Student: What is the target?

Tutor: A dUTP diphosphatase from Chloroflexota, possibly just one domain. Such enzymes hydrolyze dUTP, keeping uracil out of DNA.

Student: The target sequence is: MEEPKQHENKLGGGQVLRVKKLYPDARLPRRATRDATGLDLFAYIKGRSRRILLQEKPKLIGTGIAAEVPRGYDAQIRPRSGLSAKGVMVAFGTVDSDYRGEVMVTMYALGQGNSFEVKHGDRIAQLVLGRLADLPMEEAEELSPTDRGPQGHGSTGMA

The starting 63-residue minibinder is: MKVKTLEEFRKKVEKLAKKHGIYDFINSEDDEYQLELLFELVKHGKIENEEILEELFYKLFPR

Computed backbone of the complex, before any changes:
């Protein structure tokens, strides 16, 4: 029989990622499927054309949203594999827990002379949350042997 | 860096561009969009000084 842990009760249960739309027509991040690794981020592009041409020089693409990342979590901007396969690159980035500005994605197209048009509303990246480990670090002269290395084959083989 | 408005920020960026011999660097809606997003980073402390801004300027705007 297990008792509830004090920490869970003190902080009001589960934490949430809070997201603010900076514009009424911004799209909230969402998972493409129930089991998707991350939340899709959508381009929010101002101007009459509402498009940005990507070439080799990187450009910032806004999302029209801001996020409040709860303490103890990391929020990372990761590329989408479909775009990467087309040579559309997304710089890996972190949304710091104290950042309240627009979530932005840095993008470029691979290869001189190549281009890709990003349209308002396109899925441009994913936002992936992970729980941070807060482990102390210590310097070690040696690391523990493993079964892959020669150091582990002696003693451990007898067990 | 203490910049409170987009217009103040634009003037600072224009001065930086002129220092490096770059004139008429905001020519399109795309350039204006980049400037606004860069200002958002400055407002929220992601760009701490002029050296970082200068580095990003050359990456984000035509030379």
């Amino acid at each position: 029989m297990e008792e509830p842990k004090q920490h869970e009760n003190k902080l009001g249960g589960g934490q949430v990622l809070r997201v603010k739309k900076l514009y009424p027509d911004a799209r909230l991040p969402r998972r493409a499927t129930r089991d998707a690794t991350g939340l899709d981020l959508f381009a929010y592009i101002k101007g009459r054309s509402r498009r940005i041409l990507l070439q080799e020089k990187p450009k910032l693409i806004g999302t029209g949203i801001a996020a409040e990342v709860p303490r103890g979590y990391d929020a990372q901007i990761r590329p989408r594999s479909g775009l990467s396969a087309k040579g559309v690159m997304v710089a890996f980035g972190t949304v710091d827990s104290d950042y309240r500005g627009e979530v932005m994605v840095t993008m470029y197209a691979l290869g001189q002379g190549n281009s890709f048009e990003v349209k308002h509303g396109d899925r441009i990246a994913q936002l992936v949350l992970g729980r941070l480990a807060d482990l102390p670090m210590e310097e070690a002269e040696e690391l523990s042997p493993t079964d892959r290395g020669p150091q582990g084959h002696g003693s451990t083989g007898m067990a | 860096m203490k910049v409170k408005t987009l217009e103040e920020f634009r003037k600072k960026v224009e001065k930086l561009a002129k220092k490096h011999g770059i004139y008429d660097f905001i020519n399109s809606e795309d350039d204006e969009y980049q400037l606004e997003l860069l200002f958002e980073l400055v407002k929220h402390g992601k760009i701490e000084n002029e050296e970082i801004l200068e580095e990003l300027f050359y990456k984000l705007f035509p030379r």

Where is the site?

Tutor: It spans target strand residues, including Ile52, Lys59 to Gly62 and Met104, and loops around Lys46, Lys57 and Tyr99. The binder's second helix lies across it. All structures and outcomes here are computed; none is measured.

Student: What about E40P and H44Y? In helix 2, Glu40 touches target Gly101, Glu102 and Met104, hydrogen-bonding to Glu102's backbone, while His44 rests on target Tyr99, Arg100 and Gly101.

Tutor: The mutant ranks far lower, with no reliable placement. Proline probably disrupts the helix, though two things change at once.

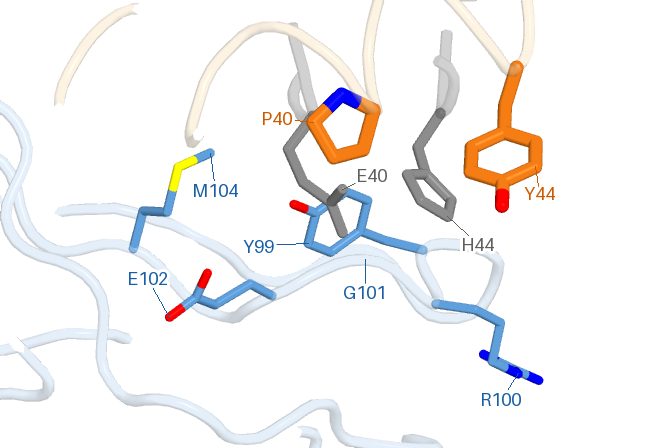
E40P and H44Y beside target Tyr99 to Glu102 and Met104, with old side chains gray, new ones orange and target residues blue. Dashes in these pictures mark polar contacts in a single prediction; the text counts only contacts that most of the models share.

Student: And H44Y with I52E? Binder Ile52, in helix 3, has no lasting target contact.

Tutor: The predicted effect is positive, making this the parent, the design that further mutations build on. Binder Glu52 stays off the target, while Tyr44 covers the same loop as histidine, perhaps more fully. Credit is uncertain, but proline now looks like the earlier culprit.

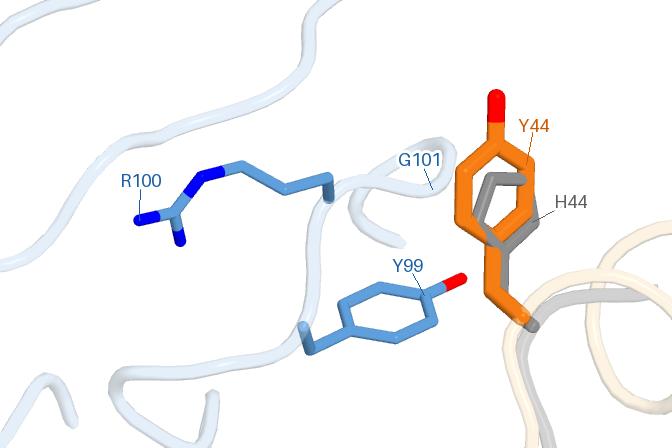
H44Y beside target Tyr99, Arg100 and Gly101.

Student: Next, E40H and L60M. Glu40 has its original contacts, and binder Leu60, in helix 3, meets target Leu60.

Tutor: This underperforms the parent in silico. Met60 keeps that contact, but His40 reaches only target Met104, so its ring may fit poorly beside Gly101.

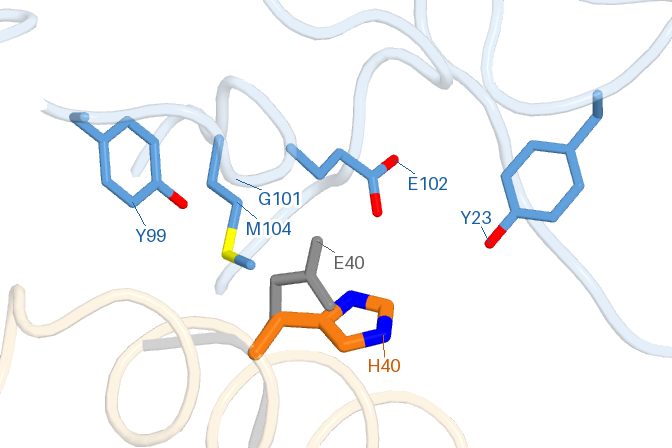
E40H with target Tyr23, Tyr99, Gly101, Glu102 and Met104.

Student: What if Glu40 changes through E40V, alongside P62N? Binder Pro62, in the tail, has no regular partner.

Tutor: The mutant ranks higher and becomes the parent. Val40 sits against target Gly101 and Met104, and Asn62 forms a backbone hydrogen bond with target Lys57. Binder Lys46 gains a bond to target Thr94's backbone, while binder Asp30 loses a salt bridge to target Lys59. Valine may suit the greasy methionine and spare an acid beside target Glu102, but either mutation could be responsible.

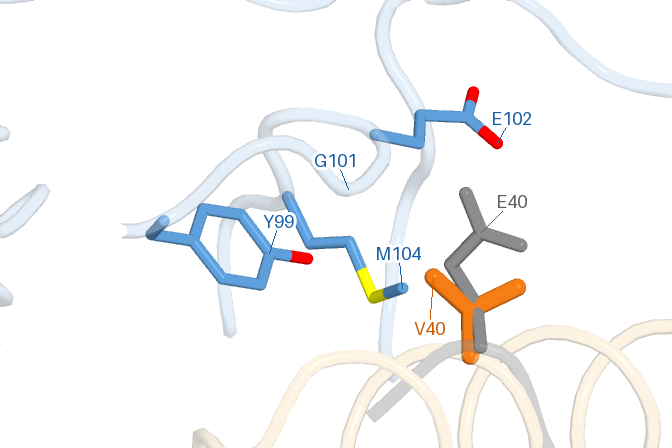
E40V with target Tyr99, Gly101, Glu102 and Met104.

Student: How about L6Y and K59I? Binder Leu6, in helix 1, is off the interface, and binder Lys59, in helix 3, grazes target Lys57.

Tutor: The ranking is essentially unchanged, so the parent stays. Tyr6 finds no partner, and Ile59 leans on target Pro58 without evident gain.

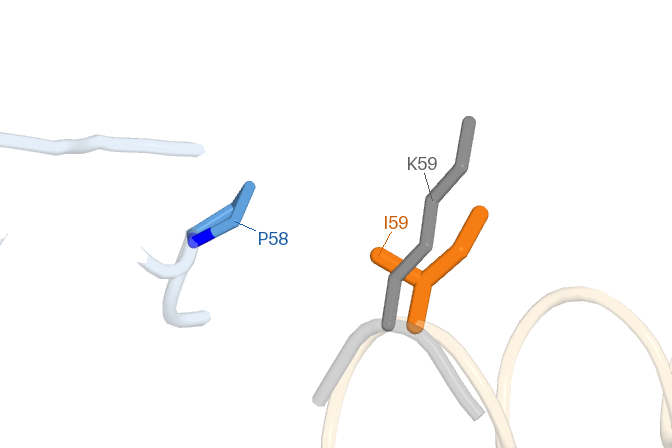
K59I beside target Pro58.

Student: Consider L38V, V40N and Y44L in helix 2. Leu38 brushes target Leu60, Val40 meets target Gly101 and Met104, and binder Tyr44 covers the Tyr99 loop.

Tutor: These are expected to hurt badly, and the docking becomes uncertain. Losing a ring and putting a polar group beside target Met104 could both contribute.

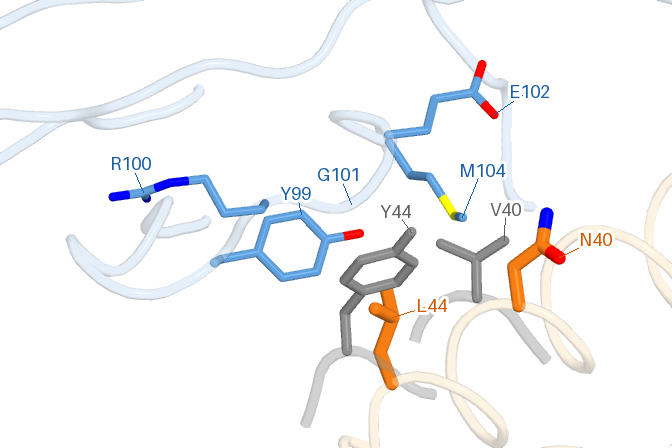
Y44L and V40N with target Tyr99 to Glu102 and Met104.

Student: What of Y33M, E36G and V40L? Tyr33 hydrogen-bonds to the backbone of target Tyr44 and Gly62 and nestles against Ile45, Lys46 and Ile52. Glu36 pairs with target Lys46, and Val40 is as before.

Tutor: The predicted effect is strongly negative, leaving no trustworthy complex. Methionine lacks tyrosine's hydroxyl, and glycine removes a charge and loosens helices. Any of the three mutations might matter.

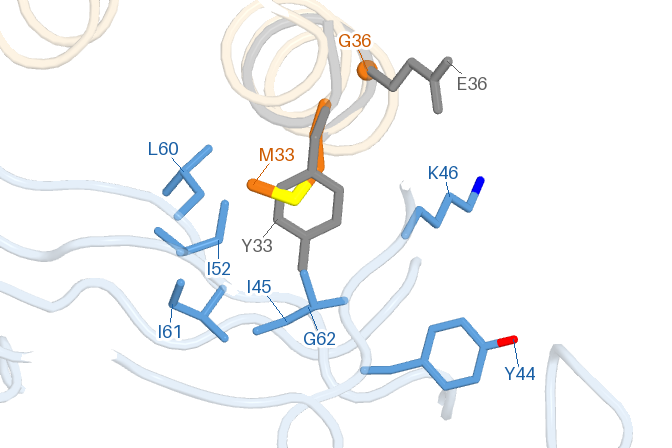
Y33M and E36G, overlaid on the parent's pose, with target Tyr44 to Lys46, Ile52 and Leu60 to Gly62.

Student: And E29Q with L37A? In helix 2, Glu29 touches target Gly47 and Arg48, bonding to Arg48's backbone. Leu37 lies on target Leu60, Ile61, Gly62 and Met104.

Tutor: This ranks far below the parent, with no dependable binding position. Alanine presumably leaves a hydrophobic patch uncovered, while glutamine removes the charge beside the arginine.

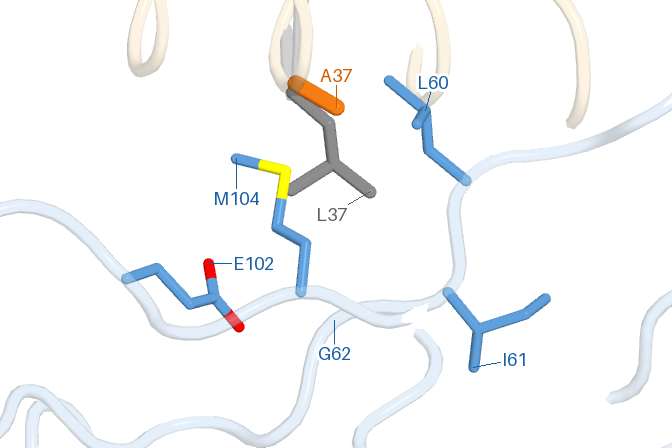
L37A, overlaid on the parent's pose, with target Leu60 to Gly62, Glu102 and Met104.

Student: Take I26L, D30E and K59I. Ile26, in a binder loop, has no stable contact; Asp30, in helix 2, touches target Ile52; binder Lys59 skims target Lys57.

Tutor: This mutant is predicted to bind more tightly, and all three carry forward. Glu30 keeps target Ile52 and forms a salt bridge with target Lys59, Ile59 meets target Pro58, and Leu26 stays clear. Glutamate's longer reach is a plausible explanation, since K59I brought no gain alongside L6Y, but it is not isolated.

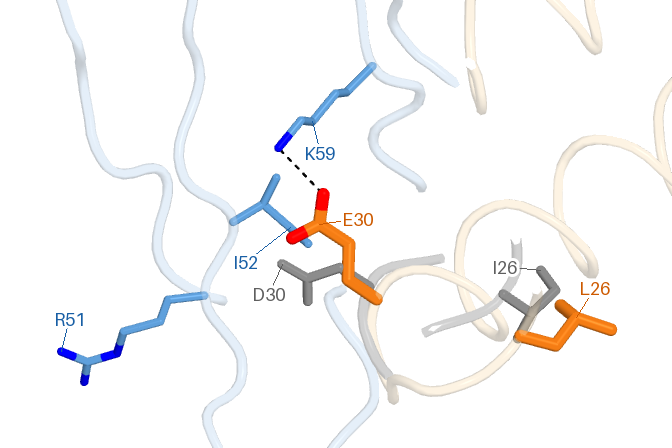
D30E and I26L with target Arg51, Ile52 and Lys59.

Student: What about E14K and Y23K? Neither binder Glu14, in helix 1, nor binder Tyr23, in a loop, consistently touches the target.

Tutor: The pair outperforms the parent in silico and replaces it. Neither lysine engages the target, so contacts don't explain the gain.

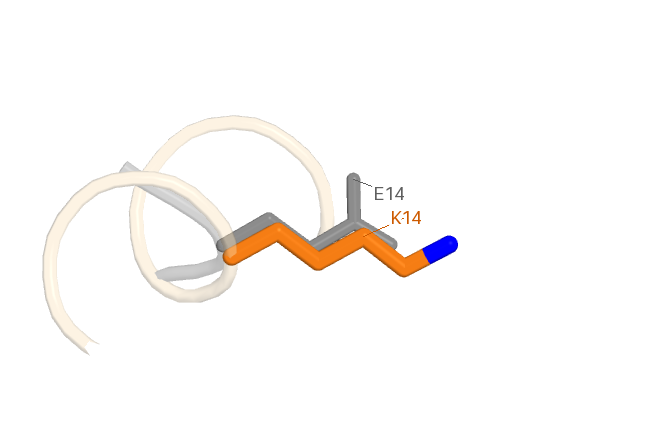
E14K, with no target residue near enough to draw.

Student: Now E29D, E30I and L41F. Glu29 and Glu30 form salt bridges with target Arg48 and Lys59, respectively, and Leu41, in helix 2, touches target Met104.

Tutor: The mutant ranks much lower. Asp29 keeps the bond to Arg48's backbone and Ile30 keeps target Ile52, but both salt bridges vanish. Phe41 adds target Leu60, while binder Leu60 loses a backbone bond to target Lys57. Extra hydrophobic contact apparently cannot repay those polar losses.

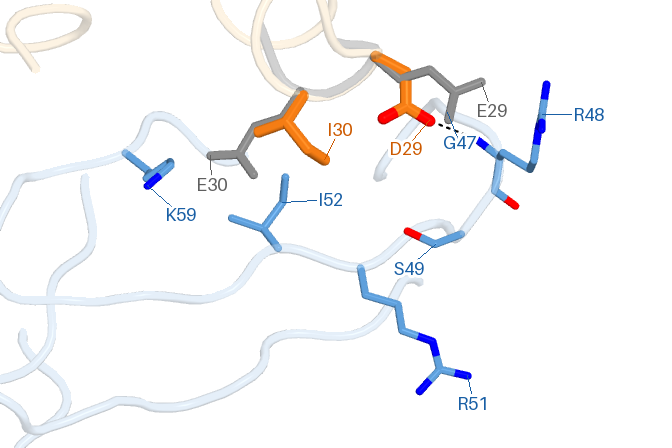
E29D and E30I with target Gly47 to Ser49, Arg51, Ile52 and Lys59.

Student: And E30V with L37E? Glu30 contacts target Ile52 and Lys59, and Leu37 covers the patch between target Leu60 and Met104.

Tutor: The predicted effect is sharply negative, with no convincing arrangement of the chains. Burying a charge on that patch is probably costly, and valine cannot form the salt bridge.

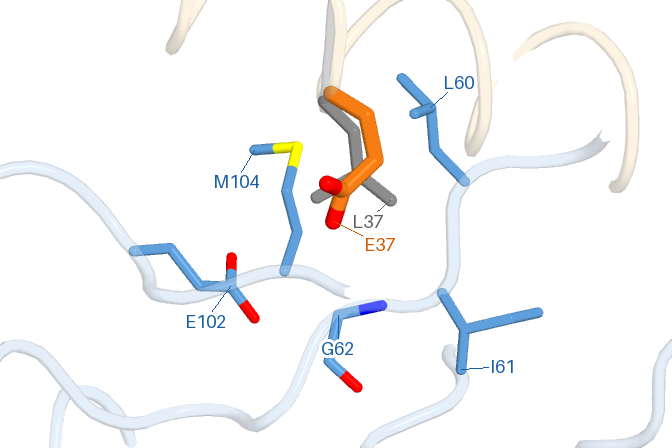
L37E, overlaid on the parent's pose, with target Leu60 to Gly62, Glu102 and Met104.

Student: What happens with Q34W and I59D? Gln34, in helix 2, lies along target Lys59 and Leu60, hydrogen-bonding to the latter's backbone. Binder Ile59 rests on target Pro58.

Tutor: They are expected to hurt greatly, and the binder's position becomes unclear. Tryptophan may crowd the strand and sacrifice that bond, while aspartate is a poor partner for proline's ring.

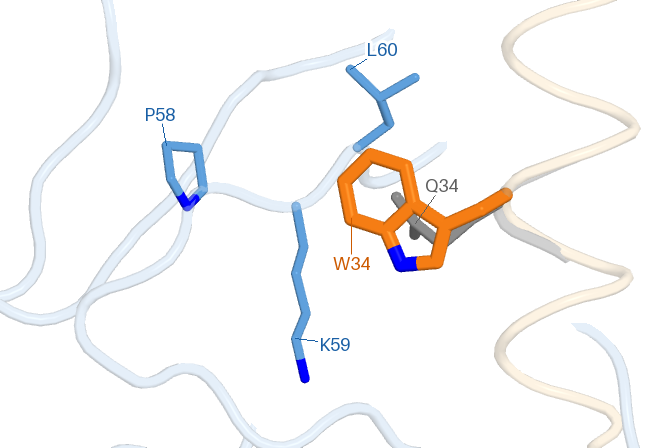
Q34W, overlaid on the parent's pose, with target Pro58, Lys59 and Leu60.

Student: How about L38I, I59V and F61Y? Leu38 grazes target Leu60, Ile59 meets target Pro58, and binder Phe61, in helix 3, brushes target Lys57.

Tutor: This underperforms in silico. Ile38 remains marginal, Val59 only skims target Lys57 and Pro58, and Tyr61 has no lasting contact. Binder Leu60 also loses its backbone bond to Lys57, suggesting that helix 3 sits less snugly.

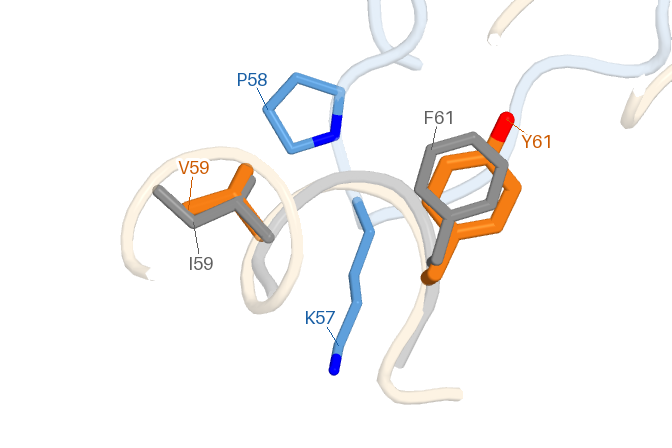
I59V and F61Y with target Lys57 and Pro58.

Student: Consider Q34R, L37F and Y44W. Gln34 bonds to target Leu60's backbone, Leu37 covers the hydrophobic patch, and binder Tyr44 lies on the Tyr99 loop.

Tutor: The mutant falls far lower in the ranking and has no credible docking. Every replacement is larger, so crowding is plausible, though none can be singled out.

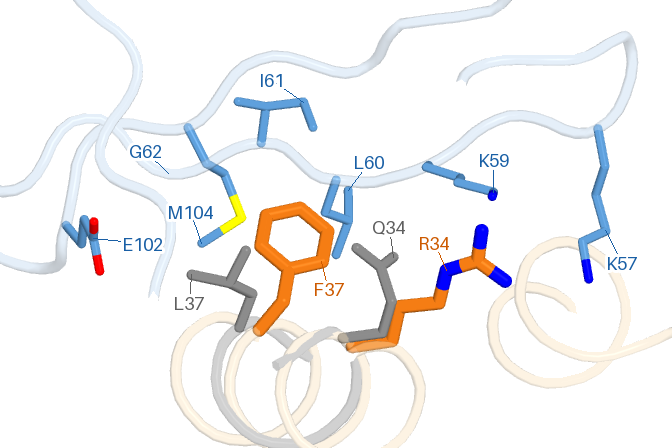
L37F and Q34R, overlaid on the parent's pose, with target Lys57, Lys59 to Gly62, Glu102 and Met104.

Student: And L41M with L60F? Leu41 touches target Met104, while binder Leu60 meets target Leu60 and makes a backbone bond to target Lys57.

Tutor: It is predicted to bind more weakly. Met41 adds target Leu60, and Phe60 spreads over target Pro58, Lys59 and Leu60, but the bond to Lys57 disappears. The ring may push the backbone out of position.

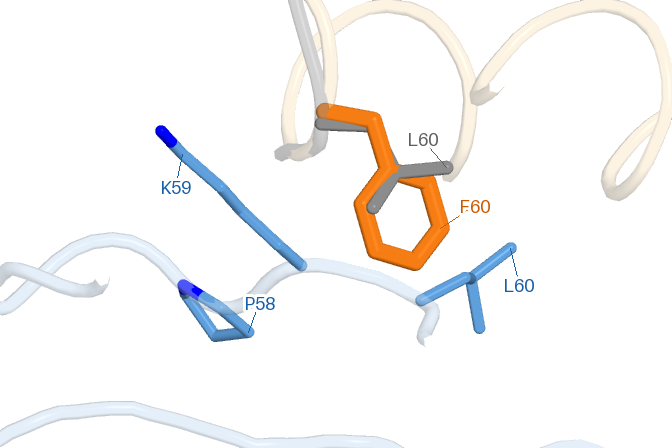
L60F with target Pro58, Lys59 and Leu60.

Student: Which design is best overall?

Tutor: The one carrying E14K, Y23K, I26L, D30E, E40V, H44Y, I52E, K59I and P62N. It ranks far higher than the start, with a confidently predicted interface.

Its sequence is: MKVKTLEEFRKKVKKLAKKHGIKDFLNSEEDEYQLELLFVLVKYGKIENEEELEELFYILFNR

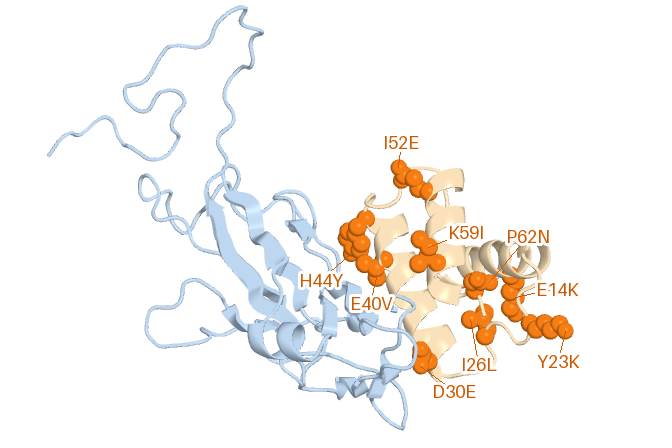
The final complex, target pale blue and binder pale orange, with side chains that differ from the start as orange spheres.

Student: So what does this target want?

Tutor: Mutations came in groups, so individual preferences are inferences. The predictions favor a helix with an aliphatic center: binder Leu37, Val40 and Leu41 on the patch around target Met104. Binder Tyr33 and Gln34 supply hydrogen bonds to the target backbone, and binder Tyr44 lays a ring on the Tyr99 loop.

Around these, they favor complementary charges: binder Glu29, Glu30 and Glu36 facing target Arg48, Lys59 and Lys46, and binder Lys46 facing target Asp96. At the edge, binder Ile59 and Leu60 cover target Pro58 and Leu60, with backbone bonds from binder Leu60 and Asn62 to target Lys57.

They disfavor proline or glycine within helix 2, shrinking, charging or enlarging binder Leu37, bulky replacements for Gln34, and trading salt bridges or backbone bonds for extra hydrophobic contact.